The target is a bacterial Cro/CI family transcriptional regulator: MRNFIPAKKRVDVSPGESVRIIRELQGLTQTQLSELCGIPQTTISGIETGRINLGVERAKALAIALRCHPAVLVFPGWEVPNAA

The starting antibody Fv, numbered sequentially along each chain: VH: EVQLLESGGGLVQPGGSLRLSCAASGFTFSDYAFSWVRQAPGKGLEWVSSIYGGHSPTYYADSVKGRFTISRDNSKNTLYLQMNSLRAEDTAVYYCARGQNGKGLVNGPLGVWGQGTTVTVSS VL: QAVLTQPASLSASPGASASLTCTLRSGISVADYNIYWYQQKPGSPPQYLLRYFSDSAKQQGSGVPSRFSGSKDASANAGILLISGLQSEDEADYYCMIPEFGEAVFGGGTKLTVL

Backbone model:
Amino acid sequence: MRNFIPAKKRVDVSPGESVRIIRELQGLTQTQLSELCGIPQTTISGIETGRINLGVERAKALAIALRCHPAVLVFPGWEVPNAA
Amino acid sequence: EVQLLESGGGLVQPGGSLRLSCAASGFTFSDYAFSWVRQAPGKGLEWVSSIYGGHSPTYYADSVKGRFTISRDNSKNTLYLQMNSLRAEDTAVYYCARGQNGKGLVNGPLGVWGQGTTVTVSS
Amino acid sequence: QAVLTQPASLSASPGASASLTCTLRSGISVADYNIYWYQQKPGSPPQYLLRYFSDSAKQQGSGVPSRFSGSKDASANAGILLISGLQSEDEADYYCMIPEFGEAVFGGGTKLTVL
């Protein structure tokens, strides 16, 4: 069982930046991440820079390869609102 | 020439404090992550703490959480480790090591090491 | 259970090969990690040797002889450091390491004796 990284203090972090940050914290290049998840390296580069939108299916594949929950990638910094 | 030079080690009593410094030269300091790794006499390498660039948080080994604080001053090309509430088991050689480049490919985590500075915690 | 397990010691003859293992605990797979290797001689800091992810994604450290190479044994869930043509200066402690969510996780190290 692995610990997830808390996604705090990243209110301006995009989904593409979250992919890059977590990939780098795992010590993976874009090419190595491509080998793990089957998404082409050029597509990962586009996702990370914001040129390509991160959809749900790609978020699931990336999350498995990065060993995190897909919500960390798609909704960086999002928390459940209070039902005040 | 890429160099890391630690300083600030010494003899301290249990409960005391020390601040270690790691002066870096020969590369763009702000582009890199850094780590402190220690080695107790006759023992293996133990990761202590890491600091990344940008908005990434700092990370600590469980054995030092709440007692040690890693920081960096990019304007001085210097990495720090503030060590409080020192214990005998903190006695070790402390190395600073350059981690991965935040711009993608690197030689891998901890590719460049300093010579180390010795911390002895003894009553 | 330790995340990375290395045998405490290994002996081999000059000119022979040594195969140093770094076994990951159950629950994580060697296939997912770059495995980093370091050499440390007495009185000196560790030196980076190489990393291995796959045959297409590997890197030799600067100045590290080609007789040092990395591989993986998937059935053993282990990274492997192979040192061929052993020389007396290869006598050292060898550590493996994996990056994990901002941490650098080291194995316990193997003392290689060349006799």
């Amino acid at each position: 069982m692995r610990n997830f990284i808390p996604a705090k203090k990243r209110v301006d972090v995009s989904p593409g930046e979250s992919v890059r940050i977590i990939r780098e914290l795992q010590g993976l290049t874009q090419t190595q991440l491509s080998e793990l998840c089957g998404i082409p390296q050029t597509t990962i580069s586009g996702i990370e820079t914001g040129r390509i939108n991160l959809g749900v299916e790609r978020a699931k594949a990336l999350a498995i390869a990065l060993r995190c929950h897909p919500a960390v990638l798609v909704f960086p910094g999002w928390e459940v609102p209070n039902a005040a | 020439e890429v160099q890391l030079l630690e300083s600030g080690g010494g003899l301290v009593q249990p409960g005391g404090s020390l601040r270690l410094s790691c002066a870096a030269s020969g590369f763009t300091f702000s582009d890199y992550a850094f780590s402190w790794v220690r080695q107790a006499p006759g023992k293996g390498l133990e990761w202590v703490s890491s600091i990344y660039g940008g908005h990434s948080p700092t990370y600590y080994a469980d054995s030092v959480k709440g007692r040690f604080t890693i920081s960096r001053d990019n304007s001085k090309n210097t990495l720090y480790l503030q060590m409080n509430s020192l214990r005998a088991e903190d006695t070790a050689v402390y190395y600073c090591a350059r981690g991965q480049n935040g711009k993608g490919l690197v030689n891998g985590p901890l590719g460049v090491w300093g010579q180390g500075t010795t911390v002895t915690v003894s009553s | 259970q330790a995340v990375l397990t290395q045998p405490a010691s290994l002996s081999a003859s000059p000119g022979a090969s040594a195969s140093l293992t770094c076994t990951l605990r159950s629950g994580i797979s060697v296939a997912d990690y770059n495995i980093y290797w370091y050499q440390q001689k007495p009185g000196s800091p560790p030196q980076y040797l190489l990393r291995y992810f796959s045959d297409s994604a590997k890197q030799q450290g600067s100045g590290v002889p080609s007789r040092f190479s990395g591989s993986k044994d998937a059935s053993a869930n282990a990274g492997i450091l192979l040192i061929s043509g052993l020389q007396s200066e290869d006598e050292a402690d060898y550590y493996c390491m994996i990056p994990e969510f901002g941490e650098a996780v080291f194995g316990g190290g193997t003392k290689l004796t060349v006799l």

All structures and binding effects here are computed rather than measured, and may be mistaken.

The first design is heavy Leu105→Asn + light Ile28→Arg. Neither original residue keeps steady contact with the target. Basically, the pair pushes predicted binding downward. No reliable pose emerges, and the contacts don't explain the loss.

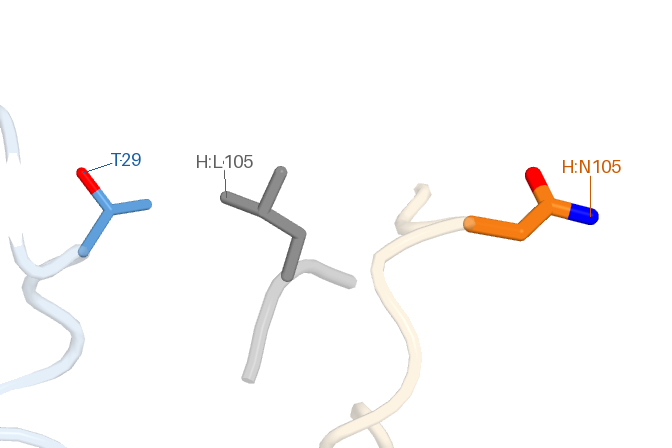
Heavy Leu105→Asn overlaid on the earlier pose near target Thr29, with the old side chain gray, the new one orange and target residues blue. Throughout, dashed lines are the polar contacts of just the one model drawn; the text counts only contacts that most of the models share.

Next, again from the start, comes heavy Gly102→Lys + light Gly102→Val. The heavy glycine grazes target Arg20 and Glu24, while the light one hydrogen-bonds to target Leu25, backbone to backbone. Against the start, predicted binding is worse. The pose is uncertain. Valine may crowd that close backbone approach, but this pair alone can't assign blame.

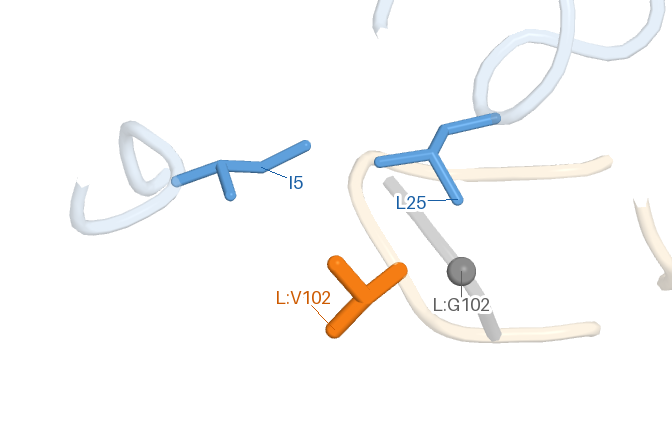
Light Gly102→Val overlaid on the earlier pose, with target Ile5 and Leu25.

Heavy His55→Thr + light Gly102→Leu changes a histidine with no steady contact and the same glycine beside target Leu25. Swap these in and the antibody ends up a weaker predicted binder. It has no dependable pose, and bulk at light 102 is again a suspect.

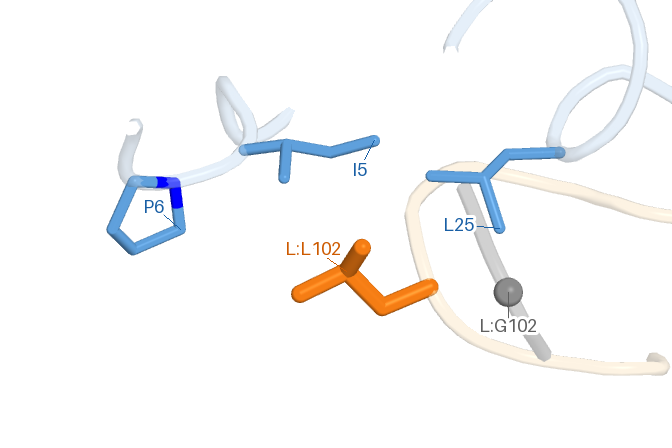
Light Gly102→Leu overlaid on the earlier pose, with target Ile5, Pro6 and Leu25.

In light Tyr33→Ser + light Phe53→Tyr, the original tyrosine rests against and hydrogen-bonds to target Arg67, and the phenylalanine covers target Leu28, Gln32 and Leu36. The change hurts predicted binding. The new contacts are unresolved, but serine is probably too short to reach the arginine, and an added hydroxyl may suit the leucines poorly.

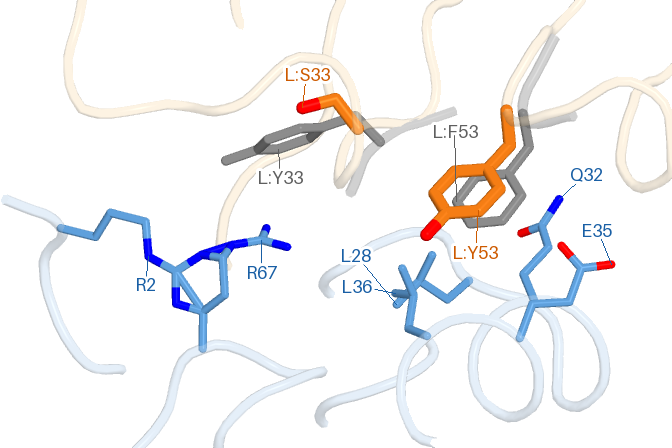
Light Tyr33→Ser + light Phe53→Tyr overlaid on the earlier pose, with target Leu28, Gln32, Leu36 and Arg67.

Light Gly102→Phe alters only the glycine bonded to target Leu25. Basically, it pushes modelled binding downward. There is no trustworthy pose, but this time the loss belongs to one replacement, suggesting that a ring doesn't fit where the backbones meet.

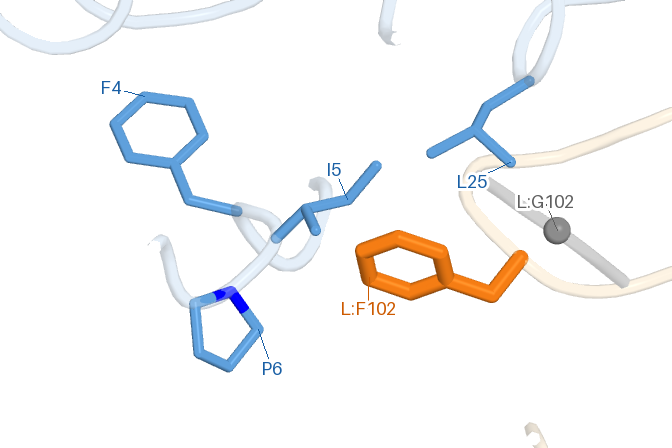
Light Gly102→Phe overlaid on the earlier pose, with target Phe4, Ile5, Pro6 and Leu25.

Light Asp32→Phe replaces an aspartate that only brushes target Leu28, Leu36 and Arg67. Compared with the start, predicted binding is better, and this becomes the best design so far. The ring settles against target Leu36, Ala65 and Arg67, while light Phe101 gains contact with target Cys68. This largely nonpolar patch probably prefers a ring to a carboxylate, which is costly to pull out of water.

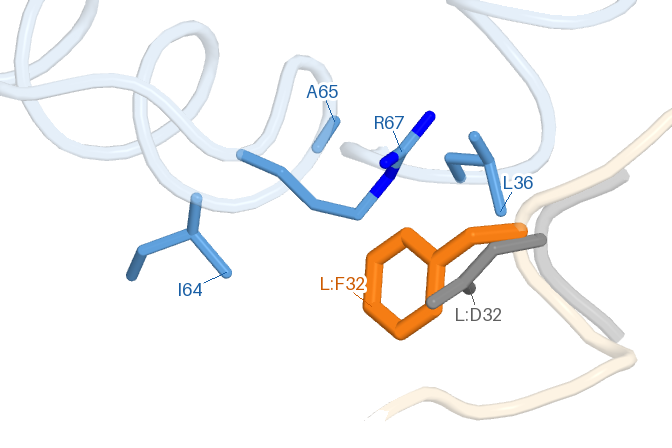
Light Asp32→Phe with target Leu36, Ile64, Ala65 and Arg67.

Built on that design, light Phe53→Gln + light Pro99→His changes the ring lying over target Leu28, Gln32, Glu35 and Leu36, and a proline touching target Gln26 and Gly27. Swap these in and the antibody ends up a far weaker predicted binder. No clear pose results. Both replacements are more polar and may spoil the packing.

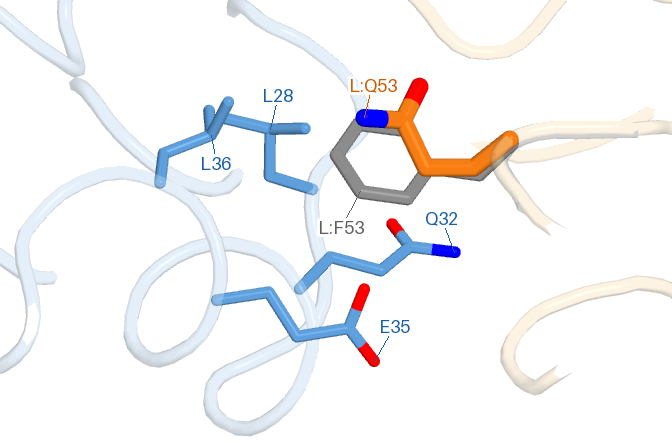
Light Phe53→Gln overlaid on the earlier pose, with target Leu28, Gln32, Glu35 and Leu36.

Light Ser56→Tyr replaces a serine that hydrogen-bonds to target Glu35. The change badly hurts predicted binding. The pose is uncertain, but tyrosine carries its hydroxyl much farther out, so it likely can't make the same bond in the same space.

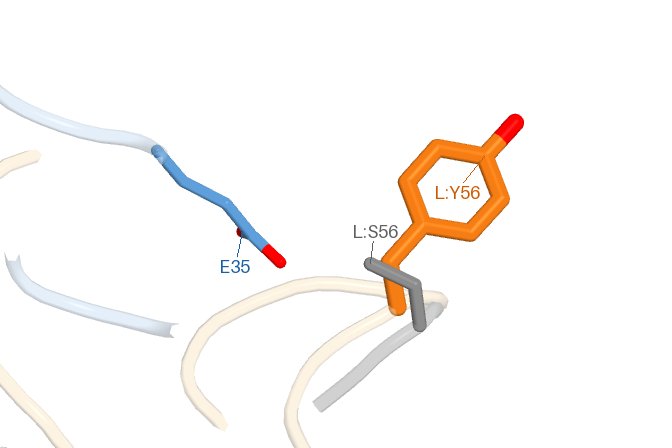
Light Ser56→Tyr overlaid on the earlier pose, with target Glu35.

In heavy Tyr52→Ala + light Asn34→Asp, the tyrosine leans on target Leu25, and the asparagine hydrogen-bonds to target Gln32 and the backbone of Gly27. Basically, the pair pushes predicted binding sharply downward. No firm pose shows why. Alanine gives up packing surface and aspartate loses the amide's hydrogen-bond donor, so either could be responsible.

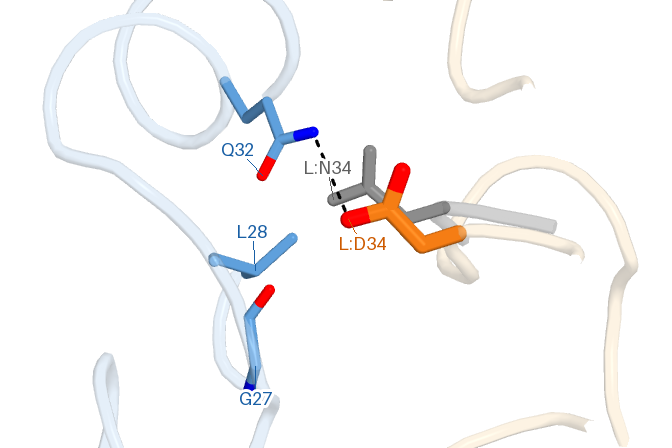
Light Asn34→Asp with target Gly27, Leu28 and Gln32.

Heavy Tyr59→Arg + heavy Val106→Ile changes another tyrosine resting on target Leu25, plus a valine with no steady contact. Against the best design so far, predicted binding is better, and both replacements carry forward. The arginine only skims Leu25 and the isoleucine makes no lasting contact. Elsewhere, heavy His55 gains a hydrogen bond to target Glu17 and heavy Leu105 meets target Thr29. The benefit may be indirect, and neither replacement can be credited alone.

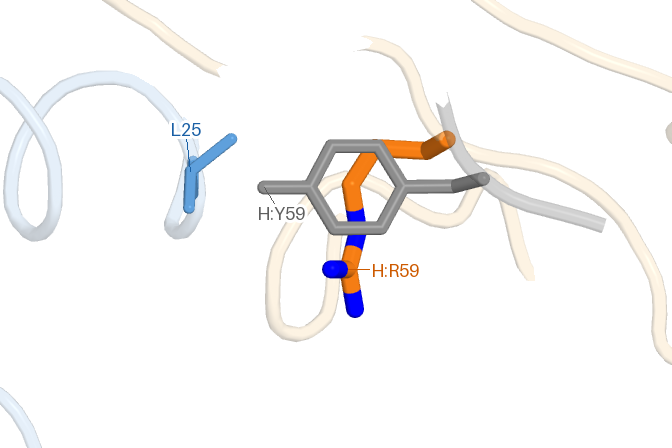
Heavy Tyr59→Arg with target Leu25.

Light Ala57→Asp + light Gly102→Phe involves an alanine touching target Gln32 and the glycine bonded to target Leu25. Swap these in and the antibody ends up a much weaker predicted binder. Its placement is unresolved. This phenylalanine was already unfavorable alone, so the aspartate's share is unknown.

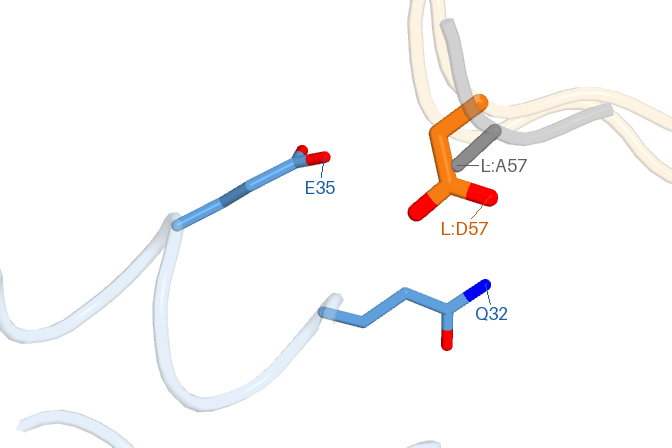
Light Ala57→Asp overlaid on the earlier pose, with target Gln32 and Glu35.

Light Phe101→Ile replaces a residue that lies against target Gln26 and Cys68 and makes a backbone hydrogen bond to Gln26. The change severely hurts modelled binding. No reliable pose remains. A shorter, branched side chain probably can't reproduce the ring's flat packing, and may disturb the backbone bond too.

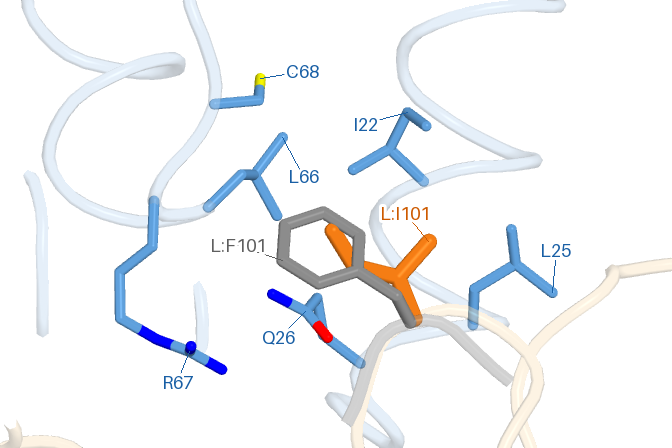
Light Phe101→Ile overlaid on the earlier pose, with target Leu25, Gln26, Arg67 and Cys68.

In heavy His55→Lys + light Pro99→Ile, the histidine hydrogen-bonds to target Glu17 and the proline touches target Gly27. Relative to the best design so far, predicted binding is better, and both are kept. The lysine lies along Glu17, forms a salt bridge with it and hydrogen-bonds to the backbone of target Asp12. The isoleucine covers target Gln26 and Gly27. Lysine's reach and charge, isoleucine's added surface, or both may account for the gain.

Other contacts move too. Heavy Tyr52 meets target Glu24, and light Glu103 forms a salt bridge with target Arg2. However, heavy Lys65 brings a like charge near that arginine, and heavy Leu105 loses target Gly27 and Leu28.

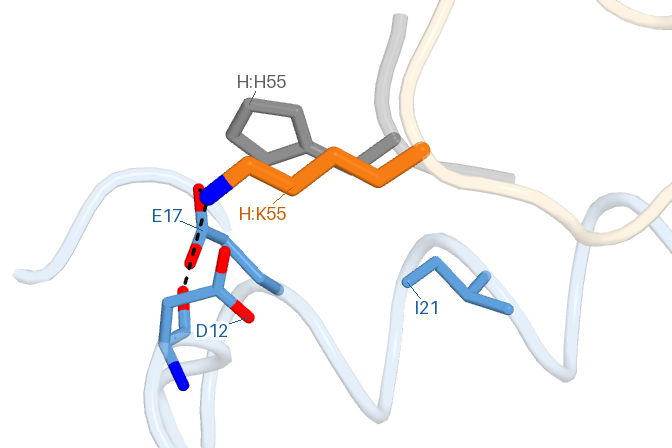
Heavy His55→Lys with target Asp12, Glu17 and Ile21.

Light Asn34→Ser + light Phe53→Val changes the asparagine bonded to target Gly27 and Gln32, and the ring spanning target Leu28, Gln32, Glu35 and Leu36. Basically, the pair pushes predicted binding steeply downward. The new contacts are uncertain, but both smaller side chains may fall short of their partners.

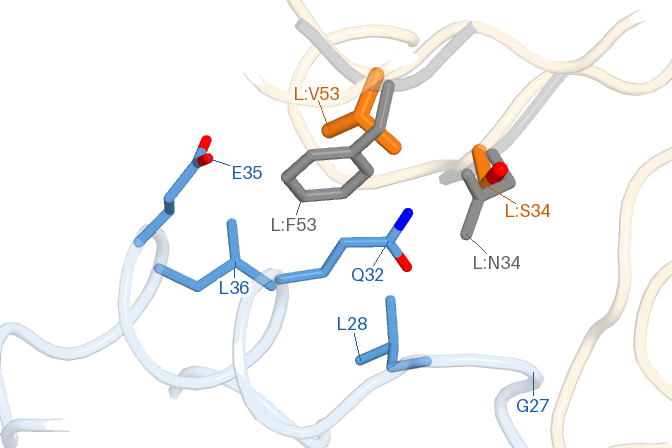
Light Asn34→Ser + light Phe53→Val overlaid on the earlier pose, with target Gly27, Leu28, Gln32 and Leu36.

Heavy Gly102→Lys now appears alone, at a glycine whose backbone hydrogen-bonds to target Arg20. Swap it in and the antibody is predicted to bind about like the best design so far, which stays unchanged. The lysine finds no steady partner. This tolerance suggests that light Gly102→Val drove the loss when the two were paired, though the background differed.

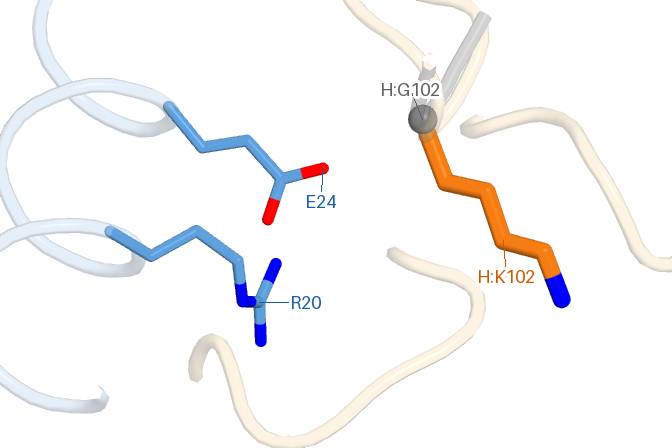
Heavy Gly102→Lys with target Arg20 and Glu24.

Light Phe53→Asp + light Phe101→Ile replaces two rings. The first covers target Leu28, Gln32, Glu35 and Leu36, and the second touches target Ile5 and Gln26, with backbone bonds to Leu25 and Gln26. The change greatly hurts predicted binding. There is no dependable pose. The isoleucine was costly alone, and aspartate probably sits poorly beside leucines and a glutamate.

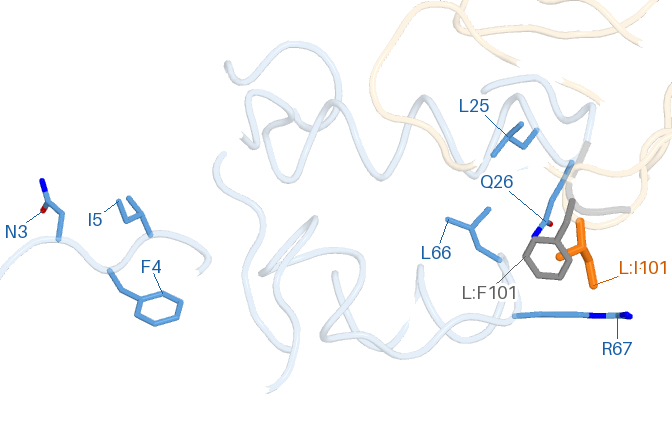
Light Phe101→Ile with target Ile5, Leu25, Gln26 and Arg67.

Light Gly102→Leu returns to the glycine bonded to the backbone of target Leu25. Against the best design so far, predicted binding is far worse. The leucine presses against Leu25 and the pose shifts: heavy Tyr52 and Ser56 lose their contacts with target Glu24, and heavy Lys55 no longer lies along target Glu17. The added bulk seems to lever the antibody out of position.

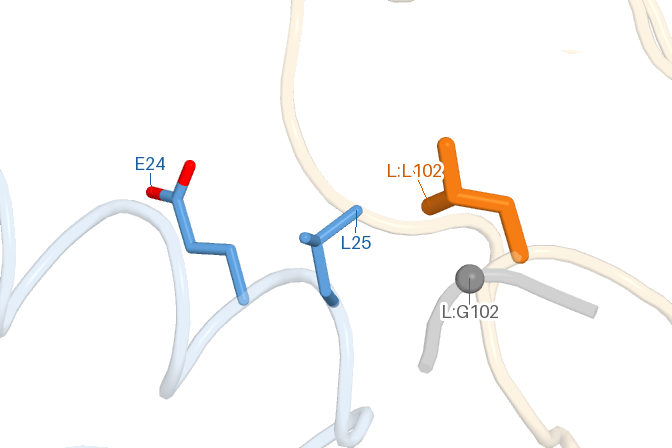
Light Gly102→Leu with target Glu24 and Leu25.

The best design overall carries heavy His55→Lys + heavy Tyr59→Arg + heavy Val106→Ile + light Asp32→Phe + light Pro99→Ile. It is predicted to bind far better than the start, with a confidently modelled interface.

Its sequence: VH: EVQLLESGGGLVQPGGSLRLSCAASGFTFSDYAFSWVRQAPGKGLEWVSSIYGGKSPTRYADSVKGRFTISRDNSKNTLYLQMNSLRAEDTAVYYCARGQNGKGLINGPLGVWGQGTTVTVSS VL: QAVLTQPASLSASPGASASLTCTLRSGISVAFYNIYWYQQKPGSPPQYLLRYFSDSAKQQGSGVPSRFSGSKDASANAGILLISGLQSEDEADYYCMIIEFGEAVFGGGTKLTVL

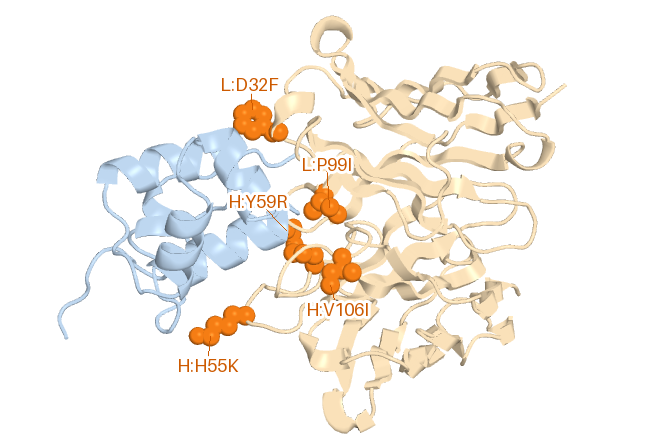
The final complex, with the target pale blue, the antibody pale orange and side chains that differ from the start as orange spheres.

For this target, the predictions favor aromatic packing from the light chain: Phe32 against target Leu36, Ala65 and Arg67, Phe53 across target Leu28, Gln32 and Leu36, and Phe101 on target Ile5 and Gln26. They also favor glycine at light 102, where the backbone meets target Leu25.

Around that core, the preferred designs keep well-matched polar partners: light Asn34 for target Gly27 and Gln32, the small light Ser56 for target Glu35, and light Tyr33 and Glu100 for target Arg67. Heavy Tyr52 supplies a ring over target Glu24 and Leu25. A long, positive side chain at heavy 55, facing target Glu17, is favored together with a nonpolar isoleucine at light 99. Heavy Arg59 and Ile106 are likewise supported only as a pair.

The predictions argue against adding bulk at light 102 or 56 and against trading the ring at light 101 for isoleucine. Every design that alters light Asn34 or Phe53 also fares worse, though always alongside another replacement.